# Minibinder interface with an Asgard group DUF2240 family protein

The target is a DUF2240 family protein from the Asgard group.

Target sequence: MILAHLFRKRGREVNIEDAVRFLSFQCRYGRPTEVRRMLTLALNHEMISREGDHIRAEFLYHQQYLAPDMATTMRVQVSNSVEPMS

Starting binder sequence: SRADMDELERKLERLAADVGTEPAREHLATYKRSRRLAADPSLPEEERRAHRRRMYRAMIAIVAEAQRAGLSRAEIHRRLGLPAILVFGPPPPQ

The predicted pose of the binder on its target:
Amino acid sequence: MILAHLFRKRGREVNIEDAVRFLSFQCRYGRPTEVRRMLTLALNHEMISREGDHIRAEFLYHQQYLAPDMATTMRVQVSNSVEPMS
Amino acid sequence: SRADMDELERKLERLAADVGTEPAREHLATYKRSRRLAADPSLPEEERRAHRRRMYRAMIAIVAEAQRAGLSRAEIHRRLGLPAILVFGPPPPQ
């Protein structure tokens, strides 16, 4: 789970630009614009919340109920109709 | 947004119904109750956040029941749409 990986490594509150860099360049889940759209998707579904330049996890990210499915870097694809988080 | 959350709830209802097990129905009931409490402005913020965490724990539990019932990752992606990216990451290639 992409967001769980982010919050396990960086804590419950993360600077948005740091989250985008971590997910795009360190984890290689996608290009920065695609990652920003995924963050907007998560915000719209209230899986995260935003205050200023920071996002906060609104779910439990230390526990995983699903088997890991990613052995390699996977590219996030989110509809262009979803506004990138800036 | 409320529209996105309403759509997700409808998709989870359909998924839980298709799975058809008692655990899936129980997790859906937990999801709905927790969503309602997380949106209740009369509750303290920390309590509302706890309900939101419980809400998404229940969503993940419904998905786990679907996998246990034999639904593939691709099938779950088709049923949940874009929100499945939040759970699994991108869908497998066609």
């Amino acid at each position: 789970m992409i967001l769980a990986h982010l919050f396990r490594k960086r804590g419950r509150e993360v600077n948005i630009e740091d989250a985008v860099r971590f997910l795009s360049f360190q984890c290689r889940y996608g290009r920065p614009t695609e990652v920003r759209r995924m963050l907007t998707l998560a915000l719209n579904h209230e899986m995260i919340s935003r205050e200023g330049d920071h996002i906060r996890a609104e779910f439990l990210y230390h526990q995983q109920y699903l088997a890991p499915d990613m052995a390699t870097t996977m590219r996030v694809q989110v509809s262009n109709s979803v506004e990138p988080m800036s | 947004s409320r529209a996105d959350m309403d759509e997700l709830e409808r998709k989870l209802e359909r998924l839980a119904a298709d799975v058809g097990t008692e655990p899936a129905r129980e997790h859906l009931a937990t999801y709905k109750r927790s969503r309602r409490l997380a949106a209740d402005p009369s509750l303290p913020e920390e309590e509302r956040r706890a309900h939101r965490r419980r809400m998404y724990r229940a969503m993940i539990a419904i998905v786990a029941e679907a996998q246990r019932a034999g639904l593939s990752r691709a099938e779950i992606h088709r049923r949940l749409g874009l929100p499945a990216i939040l759970v699994f990451g991108p869908p497998p290639p066609q």

All structures and binding effects here are computed predictions, not measurements.

## Helices facing target residues 41 to 60

The first mutant, M5S, changes a methionine in binder helix 1 that rests against target His45 and Glu46. It is predicted to be a weaker binder than the starting design. No reliable pose emerges, but serine is probably too short and polar to cover the same surface.

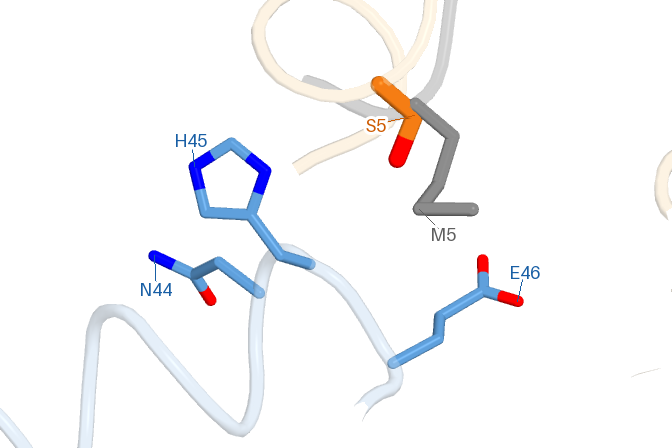
M5S beside target Asn44, His45 and Glu46, with the old side chain in gray, the new one in orange and target residues in blue. In every panel, a dashed line is a polar contact in that particular model; the discussion ignores those that don't recur across predictions.

M5E+L82T replaces the same methionine along with binder Leu82, which touches target Leu41 from helix 5. The predicted grip on the target loosens relative to the start. The pose is again uncertain, and although both mutations remove hydrophobic surface, their effects cannot be separated.

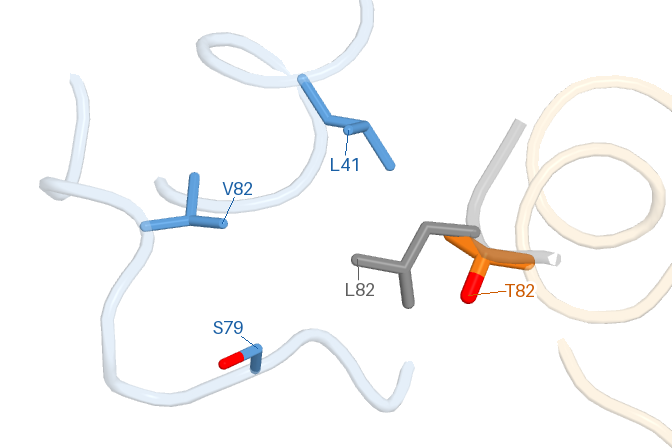
L82T near target Leu41, Ser79 and Val82.

R53L alters a helix 3 arginine that lies against target Phe59 and Leu60, close to the like charge of target Arg12. According to the prediction, this mutant binds worse than the start. There is no dependable pose to explain why, but any relief of charge repulsion appears to be outweighed.

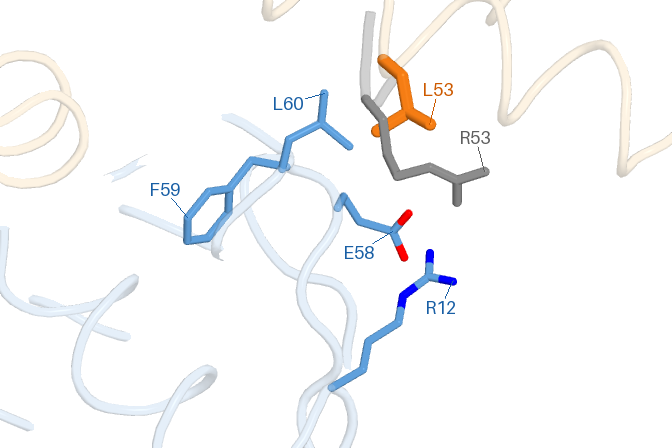
R53L with target Arg12, Glu58, Phe59 and Leu60.

R52Q neutralizes the neighboring binder arginine, which forms salt bridges with target Glu46 and Glu58. The modelled interaction suffers, so the start remains the best design so far. The new contacts cannot be placed with confidence, though losing a positive charge beside two carboxylates is a likely cause.

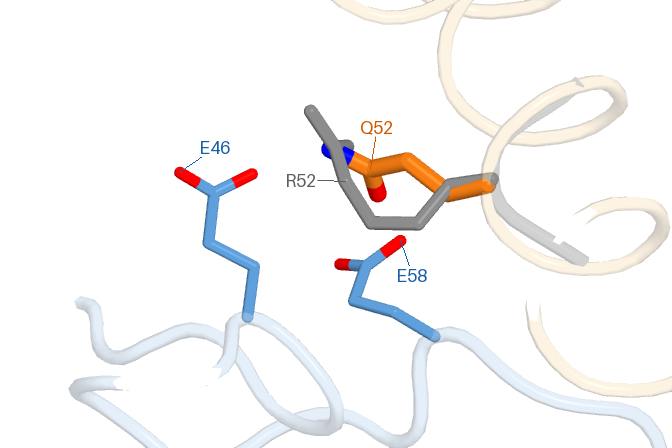
R52Q laid onto the earlier design's pose, beside target Glu46 and Glu58.

## The binder's C-terminal loop

P90M replaces a loop proline that contacts target Met74 and Arg75. The mutant is predicted to be a stronger binder than the start and is carried forward. Binder Met90 lies along target Arg75, and their backbones form a hydrogen bond. Elsewhere, binder Gln67 and Phe88 pick up target Met70, and binder Val87 meets target Leu66. Proline has no amide hydrogen and restricts the backbone, so removing it may matter as much as adding methionine.

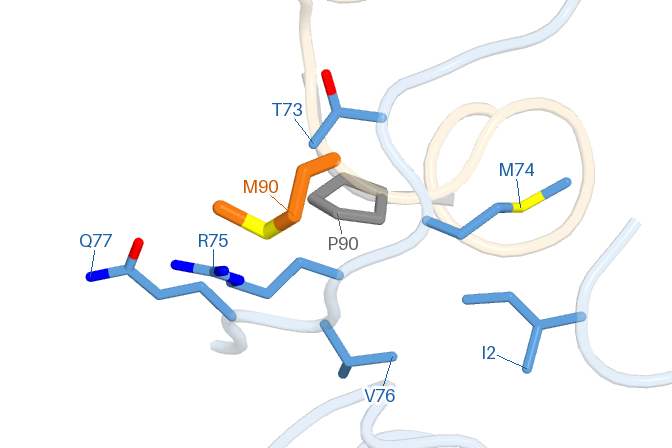
P90M beside target Ile2 and the stretch from Thr73 to Gln77.

## The middle of helix 3 and the face of helix 5

Y56N shrinks a helix 3 tyrosine that hydrogen-bonds to the backbone of target His45 and leans on target Glu46 and Met47. The computed grip tightens greatly, making this the best design so far. Binder Asn56 hydrogen-bonds to the backbones of target Glu46 and Glu58 while touching target Met47 and Phe59. Binder Arg53, Met59 and Leu86 gain contacts with target Glu58, Met47 and His45, respectively, while the contacts that P90M brought at target Leu66 and Met70 disappear. The short amide probably lets the helix settle closer while tying together two stretches of target backbone.

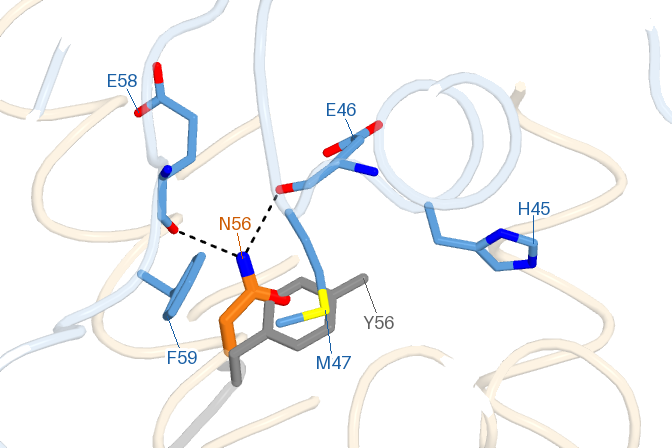
Y56N among target His45, Glu46, Met47, Glu58 and Phe59.

L82E puts a charged side chain in place of the binder leucine touching target Leu41. The prediction has it binding better than the best design so far, and it is kept. Binder Glu82 still touches target Leu41, extends to target Val78 and Ser79, and hydrogen-bonds to the backbone of that serine. The longer reach plausibly explains the gain, which comes even though binder Met90 loses its backbone hydrogen bond.

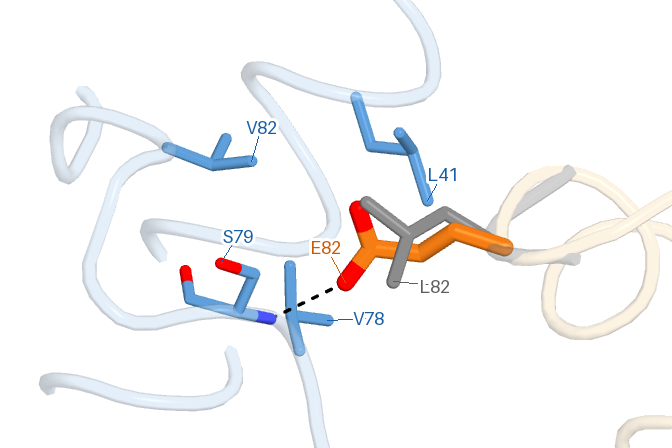
L82E with target Leu41, Val78, Ser79 and Val82.

R57Q changes a helix 3 arginine that only grazes target Leu60, Gln63 and Tyr65. The predicted interaction is essentially unaffected, and this mutant is set aside. Binder Gln57 sits against target Leu60 and hydrogen-bonds to its backbone. However, binder Ile85 loses target Val78 and binder Leu86 loses target Met38, so gains and losses may cancel.

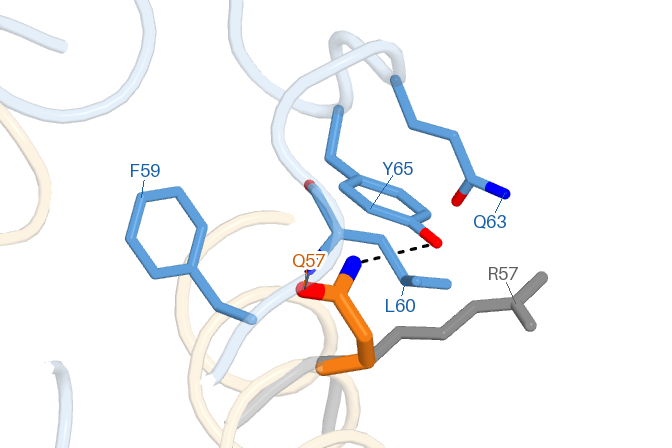
R57Q near target Phe59, Leu60, Gln63 and Tyr65.

R57Q+F88L pairs that mutation with a change to binder Phe88, which rests on target Leu66 and Met70. The double mutant is predicted to be a stronger binder than the best design so far, and both mutations are carried forward. The pose shifts, with binder Gln57 hydrogen-bonding to target Gln64 as well as the target Leu60 backbone, and binder Leu88 just brushing target Met74. Binder Met90 regains its backbone bond to target Arg75, while binder Ile60 and Leu86 lose target Tyr65 and Met38, respectively. Since R57Q alone makes little difference, removing the bulky ring may allow a better seating, but whether F88L helps without its partner is untested.

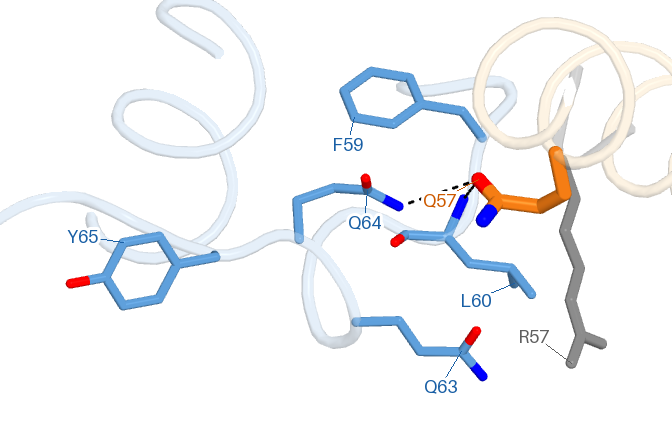
R57Q in the double mutant, with target Phe59, Leu60, Gln63, Gln64 and Tyr65.

## Charged side chains at the interface

R52K swaps the binder arginine that now pairs with target Glu46 and lies against target Glu58. The modelled grip neither tightens nor loosens appreciably, and arginine stays. Lysine keeps both the salt bridge and the neighboring contact. Together with R52Q, this suggests that positive charge matters more here than arginine's particular shape.

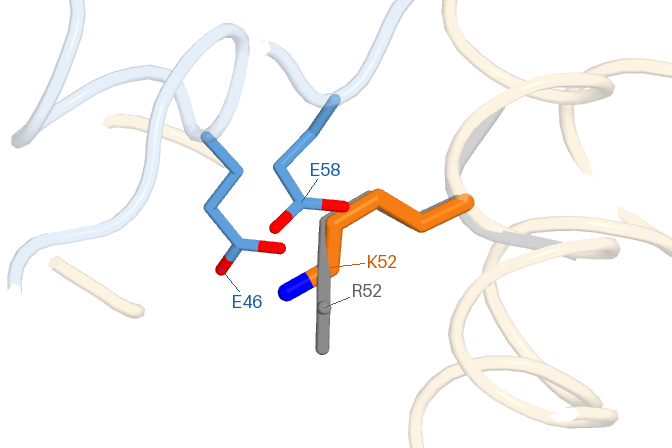
R52K beside target Glu46 and Glu58.

E82M removes the charge from the binder side chain spanning target Leu41, Val78 and Ser79. According to the prediction, it binds much like the best design so far, which keeps its glutamate. Methionine touches the same residues without the hydrogen bond. A long, unbranched side chain therefore seems to be the useful feature, with the carboxylate optional.

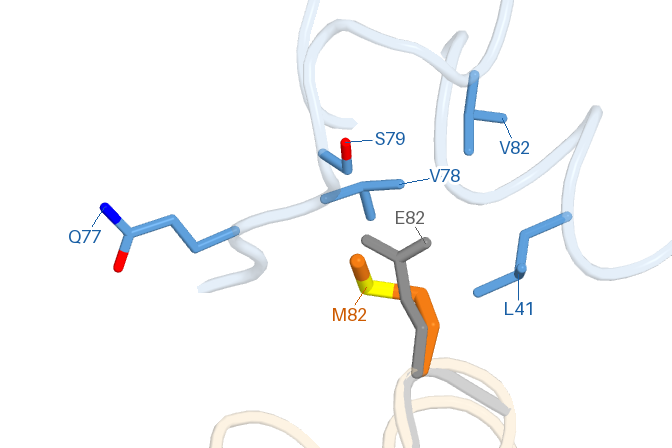
E82M with target Leu41, Gln77, Val78, Ser79 and Val82.

R53Q replaces the binder arginine that contacts target Glu58, Phe59 and Leu60 near target Arg12. The computed interaction is about unchanged, and the mutation is not adopted. Glutamine touches only target Glu58, so reduced repulsion may offset reduced packing. The contrast with R53L hints at a preference for a polar side chain, although the two mutants have different backgrounds.

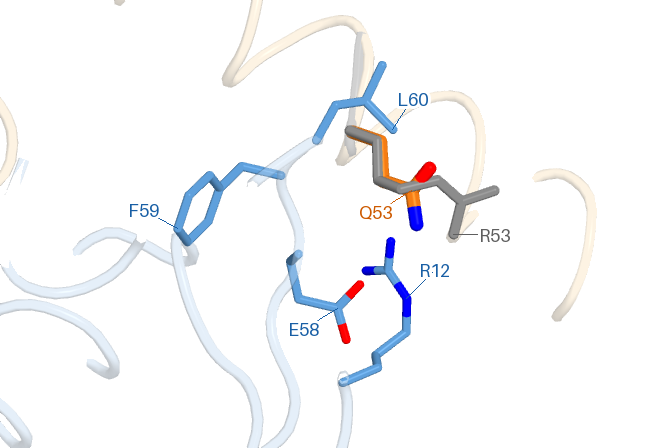
R53Q near target Arg12, Glu58, Phe59 and Leu60.

## Hydrophobic side chains on helices 1 and 5

V87W enlarges a helix 5 valine that scarcely reaches target Met1. The mutant is predicted to be a weaker binder than the best design so far and is dropped. Tryptophan contacts target Met1, Met47 and Phe59, so the contacts alone do not explain the loss. The large ring might crowd the patch already used by binder Asn56.

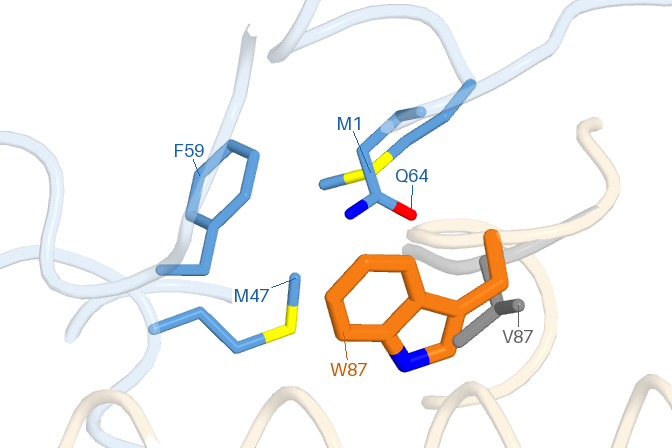
V87W among target Met1, Met47, Phe59 and Gln64.

M5N puts a short amide in place of the binder methionine lying across target His45 and Glu46. The predicted grip loosens sharply, and methionine is retained. Asparagine hydrogen-bonds to target Glu46 but gives up the packing. Binder Asp4 also loses target His45, which binder Leu86 now touches, and binder Glu82 loses target Val78. As with the other polar replacements here, the likely cost is the loss of a long nonpolar side chain against the histidine.

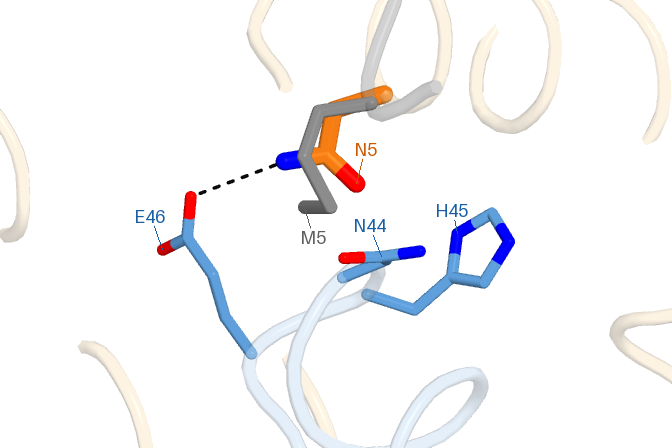
M5N beside target Asn44, His45 and Glu46.

I85S trims a helix 5 isoleucine that touches target Val78. In the prediction it binds about as well as the best design so far, and isoleucine stays. Serine instead hydrogen-bonds to the backbone of target Gln77, apparently an even trade for the hydrophobic contact.

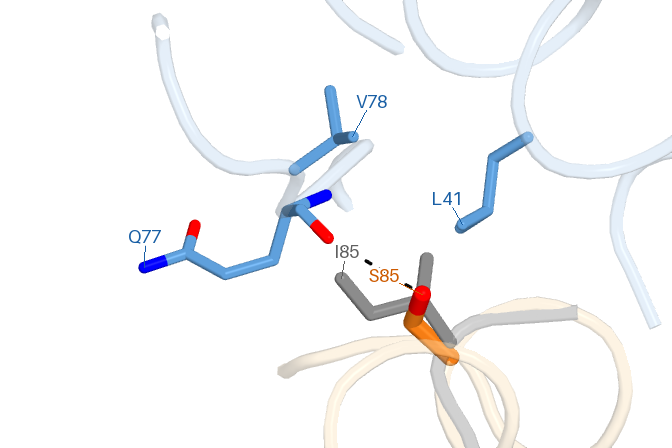
I85S with target Leu41, Gln77 and Val78.

## Helix 3 away from the target

R54E reverses the charge of a binder arginine that has no lasting contact with the target. The modelled interaction is essentially unaffected, and the mutation is left out. Glutamate makes no consistent contact either, which is probably why the charge matters little.

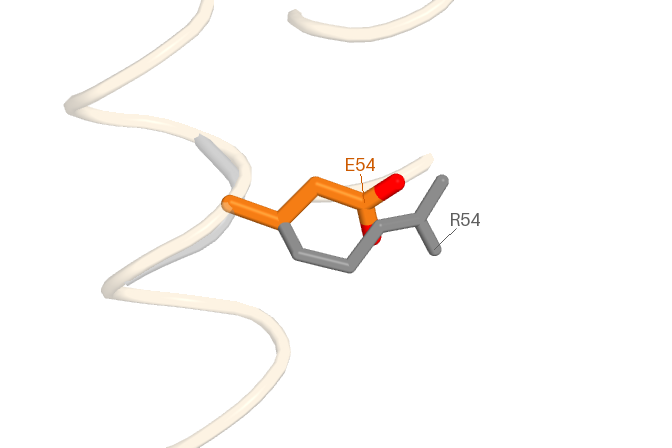
R54E, with no target residue close enough to be drawn.

## The whole interface

The best design overall is Y56N+R57Q+L82E+F88L+P90M. It is predicted to bind far better than the start, and its interface is modelled with confidence.

Final binder sequence: SRADMDELERKLERLAADVGTEPAREHLATYKRSRRLAADPSLPEEERRAHRRRMNQAMIAIVAEAQRAGLSRAEIHRRLGEPAILVLGMPPPQ

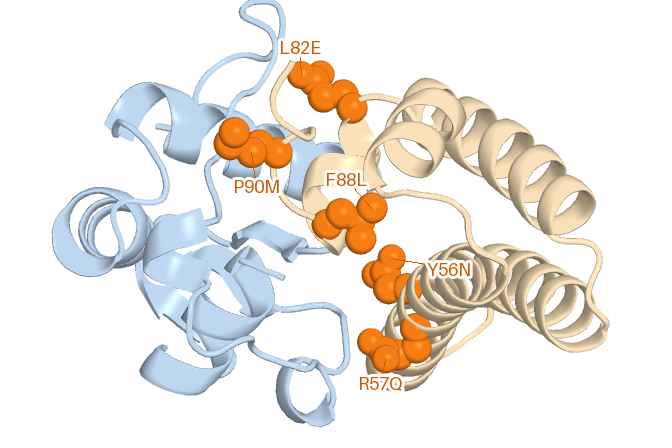
The final complex, with the target in pale blue, the binder in pale orange and side chains that differ from the start as orange spheres.

The predictions favor a binder that covers target Leu41 to Met47 and hydrogen-bonds to exposed target backbone. On binder helix 3, this means asparagine at 56, the largest single gain, linking target Glu46 and Glu58, with arginine or lysine at 52 to pair with that same Glu46. On helix 1, they favor methionine at 5 against target His45 and Glu46.

Toward the target's C-terminus, the predictions favor a long side chain at binder position 82, either glutamate or methionine, reaching target Val78 and Ser79. They also prefer methionine to proline at binder position 90, alongside target Arg75. Binder Gln57 and Leu88 are favored as a pair, while binder positions 54 and 85 tolerate the changes tried.

The binder changes to avoid, according to the predictions, are polar replacements at 5, loss of the positive charge at 52, leucine at 53, a return to tyrosine at 56 and tryptophan at 87.